Target, an SH3 domain-containing protein from an unclassified Scytonema (possibly one domain of it): MLGCPQYDTWYVFKNHVDIQPETSGSIAEVLVINAPSGLNVREQADTSARELGKIPNGSKVYVYGEGKDNDGLRWIQVKSNNWVASNGWVATEYLKILSVR

Starting binder, a nanobody of 125 residues: QVQLQESGGGLVQPGGSLRLSCAASGLVDSIAAMGWFRQAPGKEREFVAMIEIIFGRTDYADSVKGRFTISRDNGKNTVYLQMDSLKPEDTAVYYCAAGNTWTSRRRRAEKYDSWGQGTQVTVSS

Here is the predicted structure of the unmutated complex.
């Protein structure tokens, strides 16, 4: 009976992935909008920075730290999550606030 | 849904001051920015000021820069517009607005999802 703890719930078995992404210290939960090819997560708050991965349009994620302006865009940090294994930066124009923490 | 209630409008002499308040209620945790717009009789609604709720960054219309100050109440869902050195040209209905999208300092009314009913400011001798 390998794979997941079938009896208990939601948090204990975690869908065979790690436990839920760390949310401690997040400033908001946001929704990715207007990014049909996915929202680039970059190593730096810079449009030329290396792309670490993409968060799909319609995904909910947590954001961290303070906002930063660069390259005519406003940027915010995300931490490792189901789509990107590293901390990185995303442009806030593609984010809709769901809740402020 | 976010509900907005303005207060603080009134009649004041040129050179005087007023402080407007806007209290938000409802789904306030989704608010990314709040702002003030105004509309004089026969004119289009125009941008006055805005503030990002999380980081406190502000923007002002050129016509009010240096005379008006937008601020927010820490931990509460109220923003203020301190209006100093008032001129007859500032006479208008002032509307509070709130939006849930992080804007790139956009001054456009369509970036705001919720609106108050307005409060009258009259600057006249």
């Amino acid at each position: 009976m390998l794979g997941c703890p079938q009896y208990d719930t939601w948090y204990v078995f975690k869908n065979h992935v790690d436990i839920q992404p760390e949310t401690s210290g997040s400033i908001a939960e946001v929704l990715v909008i207007n990014a049909p090819s996915g929202l680039n997560v970059r190593e730096q708050a810079d449009t030329s920075a290396r792309e670490l991965g993409k968060i799909p349009n319609g995904s909910k994620v947590y954001v961290y730290g303070e906002g930063k302006d660069n390259d005519g865009l406003r940027w915010i940090q995300v931490k490792s999550n189901n789509w990107v294994a590293s901390n990185g930066w995303v442009a806030t124009e593609y984010l809709k606030i769901l809740s402020v923490r | 849904q976010v509900q907005l209630q303005e207060s603080g409008g009134g009649l004041v002499q040129p050179g005087g001051s007023l402080r407007l308040s806007c209290a938000a209620s409802g789904l306030v945790d989704s608010i990314a920015a709040m702002g003030w717009f105004r509309q004089a009789p026969g004119k289009e609604r125009e941008f006055v000021a805005m503030i990002e709720i999380i980081f406190g960054r502000t923007d002002y219309a050129d016509s009010v820069k240096g005379r008006f100050t937008i601020s927010r109440d820490n931990g509460k869902n109220t923003v203020y517009l301190q209006m100093d050195s008032l001129k007859p040209e500032d006479t208008a209905v002032y509307y509070c607005a709130a939006g849930n999208t992080w804007t790139s300092r956009r001054r456009r009314a369509e970036k705001y999802d919720s609106w108050g009913q307005g409060t009258q400011v009259t600057v006249s001798s």

The site on the target is built from strands, which carry Ile27, Val30, Val63, Asp69, Leu73, Arg74, Ile76 and the run from Leu95 to Val100, and from loops, which include Gly65 to Gly67, Gly72, Thr92 and Glu93. The starting nanobody cannot be placed on the target with confidence.

All structures and binding effects here are model predictions, not experimental findings. Each mutant is made from, and compared with, the best design so far, called the incumbent. Replacements are always in the binder, which is numbered sequentially rather than by an antibody scheme.

Does D29I, in CDR1, leave the binder binding better or worse than the starting design? Worse, the prediction says. A small acidic side chain becomes a branched hydrophobic one, but neither version has a reliable placement, so no contact can explain the drop. Asp29 stays.

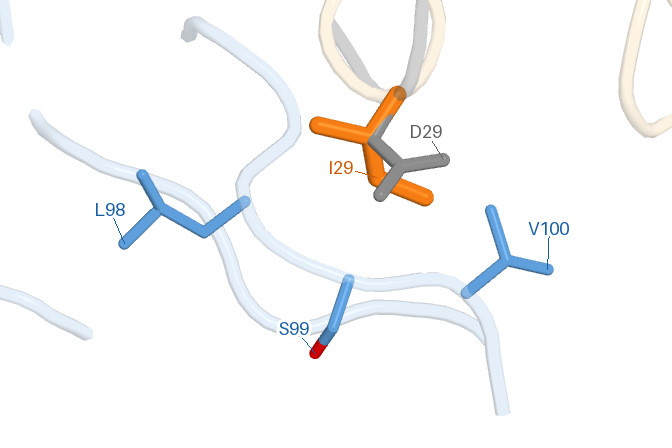
D29I near the target's Leu98, Ser99 and Val100, with the old binder laid onto the new pose, the old side chain gray, the new one orange and target residues blue. In every panel, a dashed line is a polar contact in that particular model; the description keeps to bonds found in a majority of the models.

Is S104N, in CDR3, affinity-enhancing, affinity-reducing or affinity-neutral? About neutral, as predicted. One small polar side chain gives way to a slightly larger one, and the binding geometry remains uncertain. Ser104 is retained.

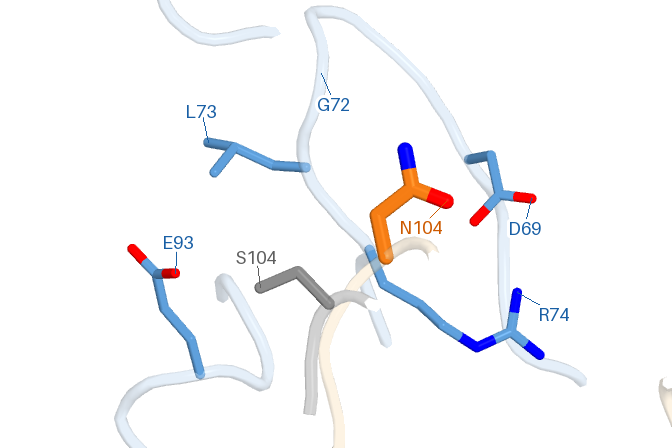
S104N with the target's Asp69, Gly72, Leu73, Arg74 and Glu93.

With F55Y, in CDR2, is binding tightened or loosened? Loosened, going by the model. The ring gains a hydroxyl, but with no dependable complex before or after, the cost cannot be traced to a contact. Phe55 stays.

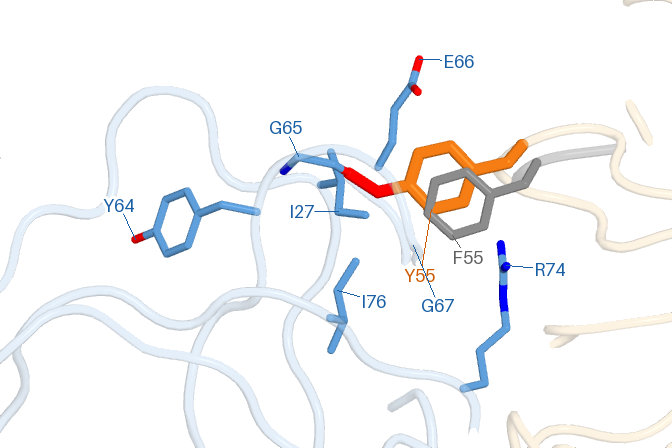
F55Y with the target's Ile27, Tyr64 to Gly67, Arg74 and Ile76.

Does I54Q, in CDR2, make for better or worse binding? Far better, by prediction, and a well-defined complex appears. Gln54 lies against the target's Ile27 and Val100. Those neighbors are hydrophobic, so these contacts alone do not explain why glutamine outdoes isoleucine. Its unbranched stem may suit the loop, or its amide may better tolerate partial exposure to water. This mutant becomes the incumbent.

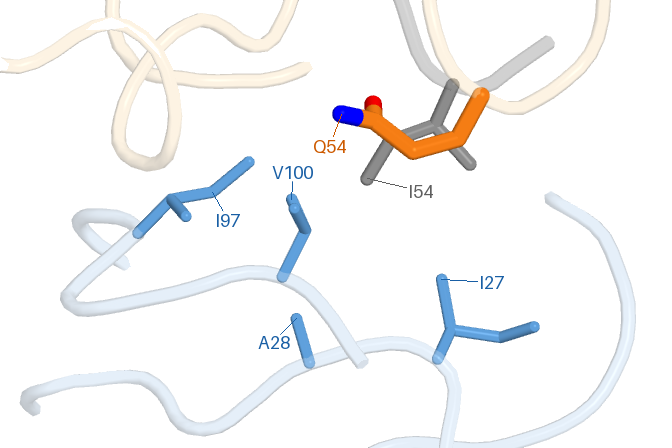
I54Q with the target's Ile27, Ala28, Ile97 and Val100.

How should S30L, in CDR1, be classed: affinity-enhancing, reducing or neutral? Strongly affinity-reducing in the model. Ser30 only grazes the target's Ile97 and Leu98, and with leucine the complex is no longer well defined. Hydrophobic neighbors might seem to invite leucine, but there may be little room for it at this edge. Ser30 stays.

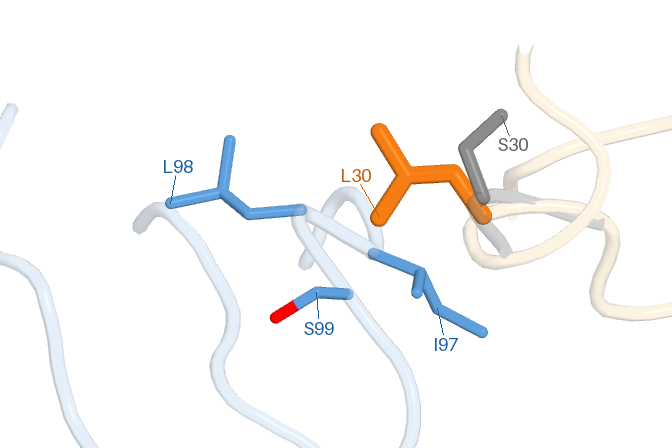
S30L laid onto the earlier design's pose, with the target's Ile97, Leu98 and Ser99.

With E52W, in CDR2, does the binder hold more tightly or more loosely? Much more loosely, it is predicted. Glu52 rests against the target's Arg74 and forms a salt bridge with it, whereas the tryptophan mutant has no reliable placement. An indole can stack on arginine, but here it probably cannot make up for the lost charge pairing, and its bulk may interfere. Glu52 is kept.

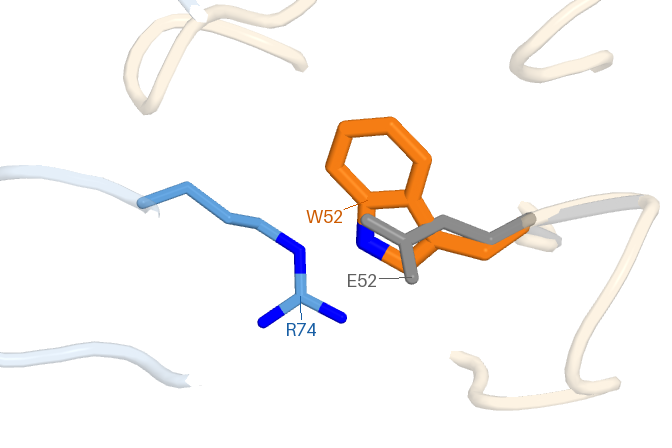
E52W laid onto the earlier design's pose, with the target's Arg74.

Does F55Y, now alongside Gln54, leave binding better or worse? Far worse, according to the model. Phe55 sits against the target's Ile27, Glu66, Gly67 and Ile76, and with tyrosine confidence in the complex is lost. A plausible reading is that the hydroxyl at the ring's tip meets a spot where it can neither fit nor find a hydrogen-bond partner. The incumbent is unchanged.

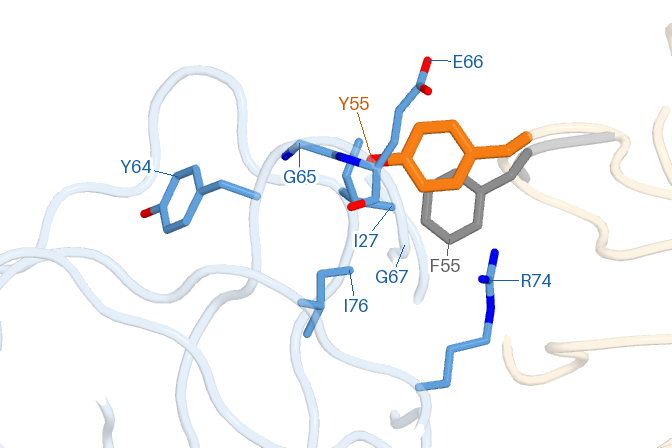
F55Y laid onto the earlier design's pose, with the target's Ile27, Tyr64 to Gly67, Arg74 and Ile76.

Is S104G affinity-enhancing, affinity-reducing or neutral? Sharply affinity-reducing, as computed. Ser104 hydrogen-bonds to the backbone of the target's Gly72 and nestles against Leu73. The glycine mutant has no dependable binding geometry. Removing the side chain presumably forfeits that small anchor and also makes CDR3 more flexible. Ser104 stays.

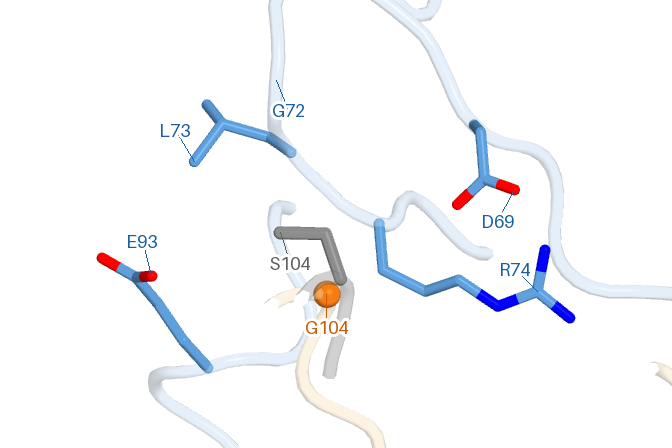
S104G with the target's Asp69, Gly72, Leu73, Arg74 and Glu93.

With F55W, is binding tightened or loosened? Tightened, by the look of the prediction. Trp55 keeps phenylalanine's contacts with the target's Ile27, Glu66, Gly67 and Ile76, reaches Arg74 as well, and hydrogen-bonds to the backbone of Gly65. Elsewhere, the binder's Arg106 gains a salt bridge with the target's Asp69, though it also nears the like-charged Arg74.

The indole offers a broader face, and its NH donor points in a different direction from a tyrosine hydroxyl. That may be why one enlargement of the ring suits this surface while the other does not. The Trp55 mutant takes over as incumbent.

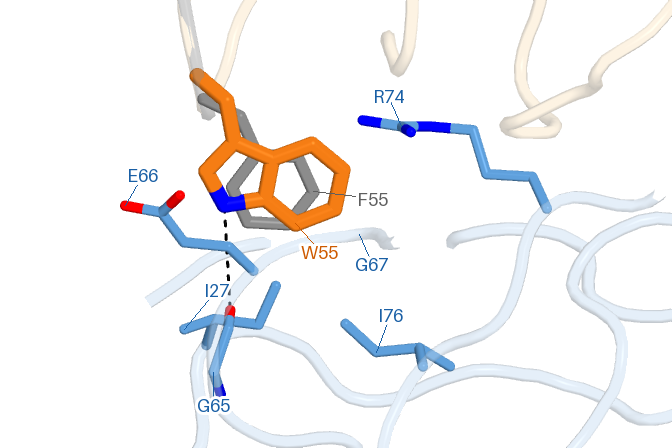
F55W with the target's Ile27, Gly65, Glu66, Gly67, Arg74 and Ile76.

Does R57Y, in CDR2, leave the binder binding better or worse? Better, in the prediction. Arg57 forms a salt bridge with the target's Asp69, but it also presses against Arg74, another positive charge. Tyr57 only brushes these two, and the binder's Ala32 eases away from the target's Ile97. Relief of repulsion probably outweighs the lost salt bridge, especially as the binder's Arg106 also pairs with Asp69. Tyr57 joins Gln54 and Trp55 in the incumbent.

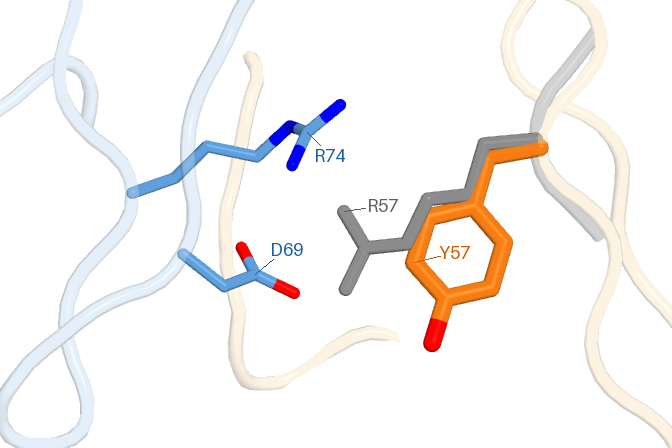
R57Y with the target's Asp69 and Arg74.

Where does T103E, in CDR3, fall: affinity-enhancing, reducing or neutral? It is predicted to reduce affinity greatly. Thr103 makes only glancing contact with the target's Arg74 and Thr92, yet the glutamate mutant cannot be placed reliably. Although Arg74 might look like a partner, the longer acidic side chain could be repelled by the target's nearby Glu93 or disturb the loop. Thr103 stays.

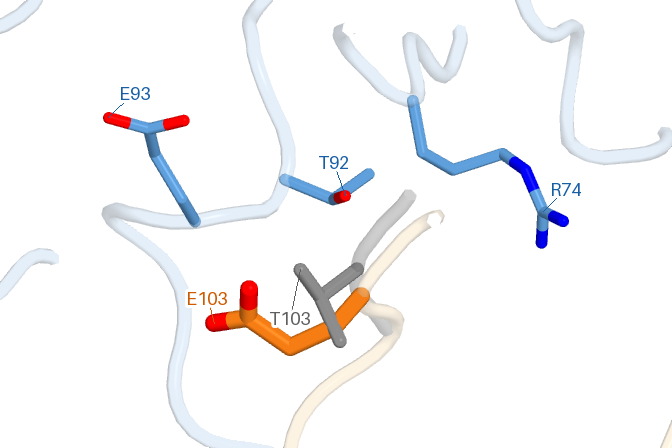
T103E with the target's Arg74, Thr92 and Glu93.

With S30K, is the hold on the target tightened or loosened? Greatly loosened, the model suggests. In place of serine's light touch on the target's Ile97 and Leu98, Lys30 hydrogen-bonds to the Leu98 backbone, while the binder's Trp55 loses its packing against the target's Arg74. As with leucine, a larger side chain here may push the binder out of its preferred seat, at a cost one hydrogen bond does not repay. Ser30 is retained.

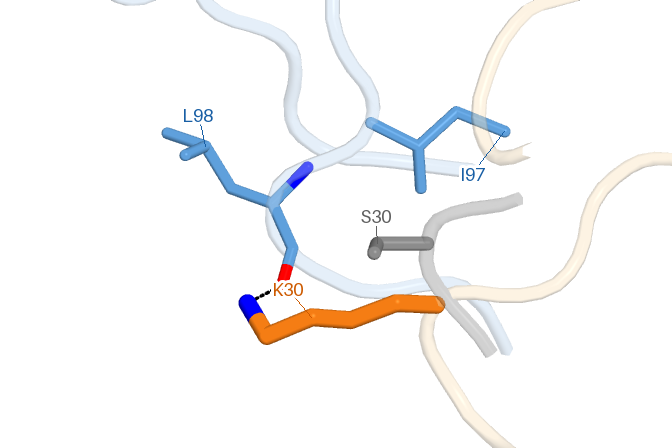
S30K with the target's Ile97 and Leu98.

Does S104N, made in the present incumbent, give better or worse binding? Worse, by prediction. Asn104 preserves both the hydrogen bond to the target's Gly72 backbone and the contact with Leu73, and the binder's Trp102 even gains packing against the target's Val30 and Ile76. The contacts do not account for the decline. The same replacement looked neutral before there was a well-defined complex, so a result need not carry over between backgrounds. Ser104 stays.

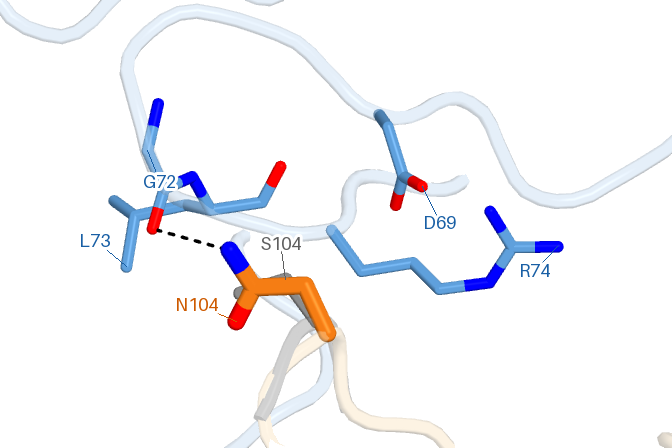
S104N with the target's Asp69, Gly72, Leu73 and Arg74.

Is Q54V affinity-enhancing, affinity-reducing or neutral? Affinity-reducing, as modelled. Both glutamine and valine lie against the target's Val100. The mutant also adds contacts, with the binder's Ala32 meeting the target's Ile97, and its Thr103 and Lys111 making a hydrogen bond and a salt bridge, respectively, to the target's Glu93. These gains leave the result unexplained. Still, valine and isoleucine are both hydrophobic and branched next to the backbone, and both trail glutamine, which suggests that this kind of side chain suits the position poorly. Gln54 is kept.

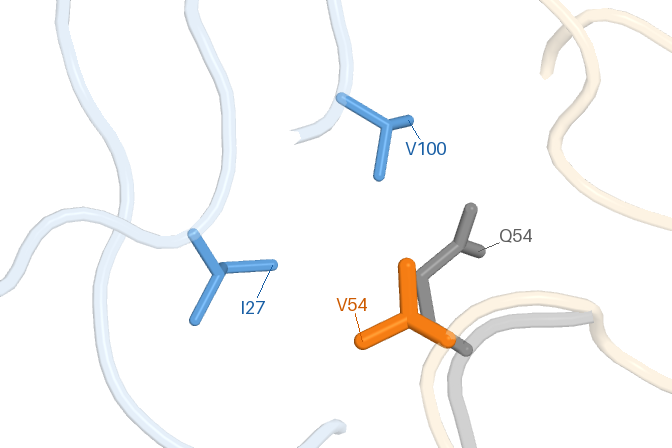
Q54V with the target's Ile27 and Val100.

With S30G, does binding tighten or loosen? It is expected to loosen. Gly30 still skims the target's Ile97 but no longer reaches Leu98, and the binder's neighboring Asp29 loses its backbone-to-backbone hydrogen bond with the target's Val100. A new salt bridge from the binder's Lys111 to the target's Glu93 does not compensate. Serine seems small enough to fit while steadying CDR1 better than glycine does, and it stays.

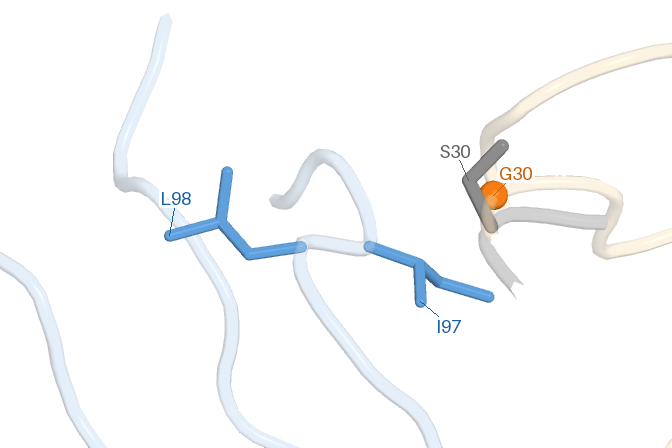
S30G with the target's Ile97 and Leu98.

Does N100L, in CDR3, leave binding better or worse? Far worse, the prediction says. The binder's Asn100 leans on the target's Lys96, and its backbone hydrogen-bonds to that of Ile97. With leucine, no trustworthy complex remains. Leucine has the same backbone groups, so the likely trouble is that a hydrophobic side chain suits the lysine less well or fails to hold the loop in shape. Asn100 stays.

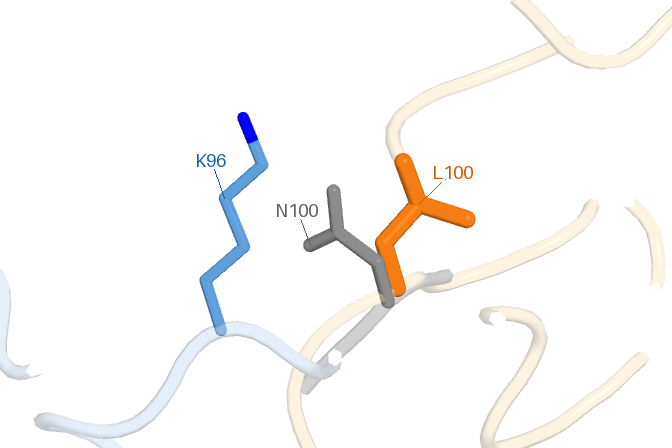
N100L laid onto the earlier design's pose, with the target's Lys96.

Is W102Y, in CDR3, affinity-enhancing, affinity-reducing or neutral? Strongly affinity-reducing, by computation. Trp102 packs among the target's Ile27, Val63, Thr92 and Ile97, and its backbone hydrogen-bonds to Thr92. The tyrosine mutant has no secure placement. A smaller ring probably underfills this largely hydrophobic patch and brings a hydroxyl into unwelcoming surroundings. Trp102 is retained.

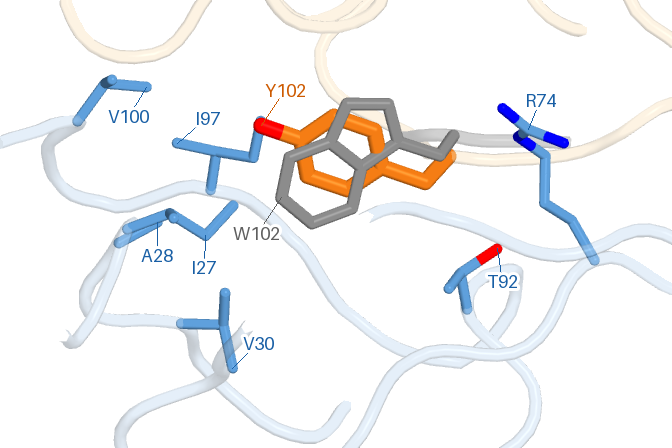
W102Y laid onto the earlier design's pose, with the target's Ile27, Ala28, Val30, Arg74, Thr92, Ile97 and Val100.

With A32P, in CDR1, is binding tightened or loosened? Much loosened, to judge by the model. Ala32 has only marginal contact with the target's Ile97, yet with proline the complex becomes uncertain. So slight a contact hardly explains the loss. More likely, proline's rigid ring and missing backbone NH distort the end of CDR1. Ala32 stays.

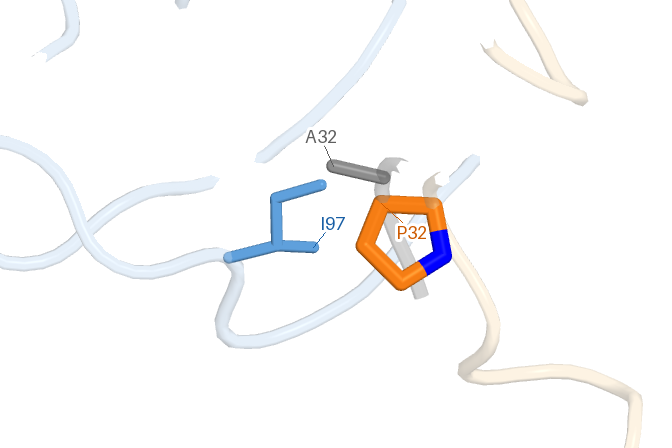
A32P with the target's Ile97.

The best design overall is I54Q/F55W/R57Y, with all three replacements in CDR2. It has a confidently modelled interface and is predicted to bind far better than the start.

Its sequence: QVQLQESGGGLVQPGGSLRLSCAASGLVDSIAAMGWFRQAPGKEREFVAMIEIQWGYTDYADSVKGRFTISRDNGKNTVYLQMDSLKPEDTAVYYCAAGNTWTSRRRRAEKYDSWGQGTQVTVSS

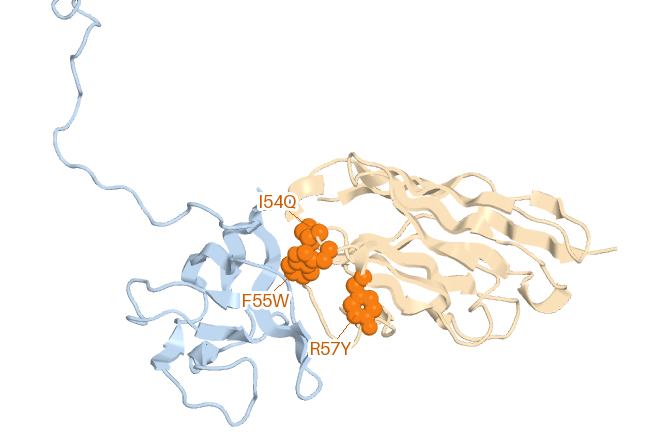
The whole final complex, with the target pale blue, the binder pale orange and the side chains that differ from the start as orange spheres.

For this target, the predictions favor two tryptophans on the binder: Trp102 against the target's Ile27, Val63, Thr92 and Ile97, and Trp55 across its Ile27, Glu66, Gly67, Arg74 and Ile76. Tyrosine is a poor substitute at either position. Beside Trp55, glutamine at 54 is preferred to isoleucine or valine.

They also favor pairing with the target's backbone. The binder's Asp29 bonds to the main chain of Val100, Asn100 to that of Ile97, Thr101 to that of Leu95, and Ser104 to that of Gly72. Serine is the best residue tried at both 104 and 30, where larger side chains and glycine alike fare worse in the modelled complex.

Charges need to match their whole neighborhood. The binder's acidic Glu52 pairs with the target's Arg74, while its Arg105 and Arg106 pair with Glu93 and Asp69, though those two arginines are never varied. At 57, close to the target's Arg74, neutral tyrosine is favored over arginine. The predictions argue against tryptophan at 52, leucine at 100, glutamate at 103 and proline at 32, and against assuming that a lightly touching residue is free to change or that extra contacts mean tighter binding.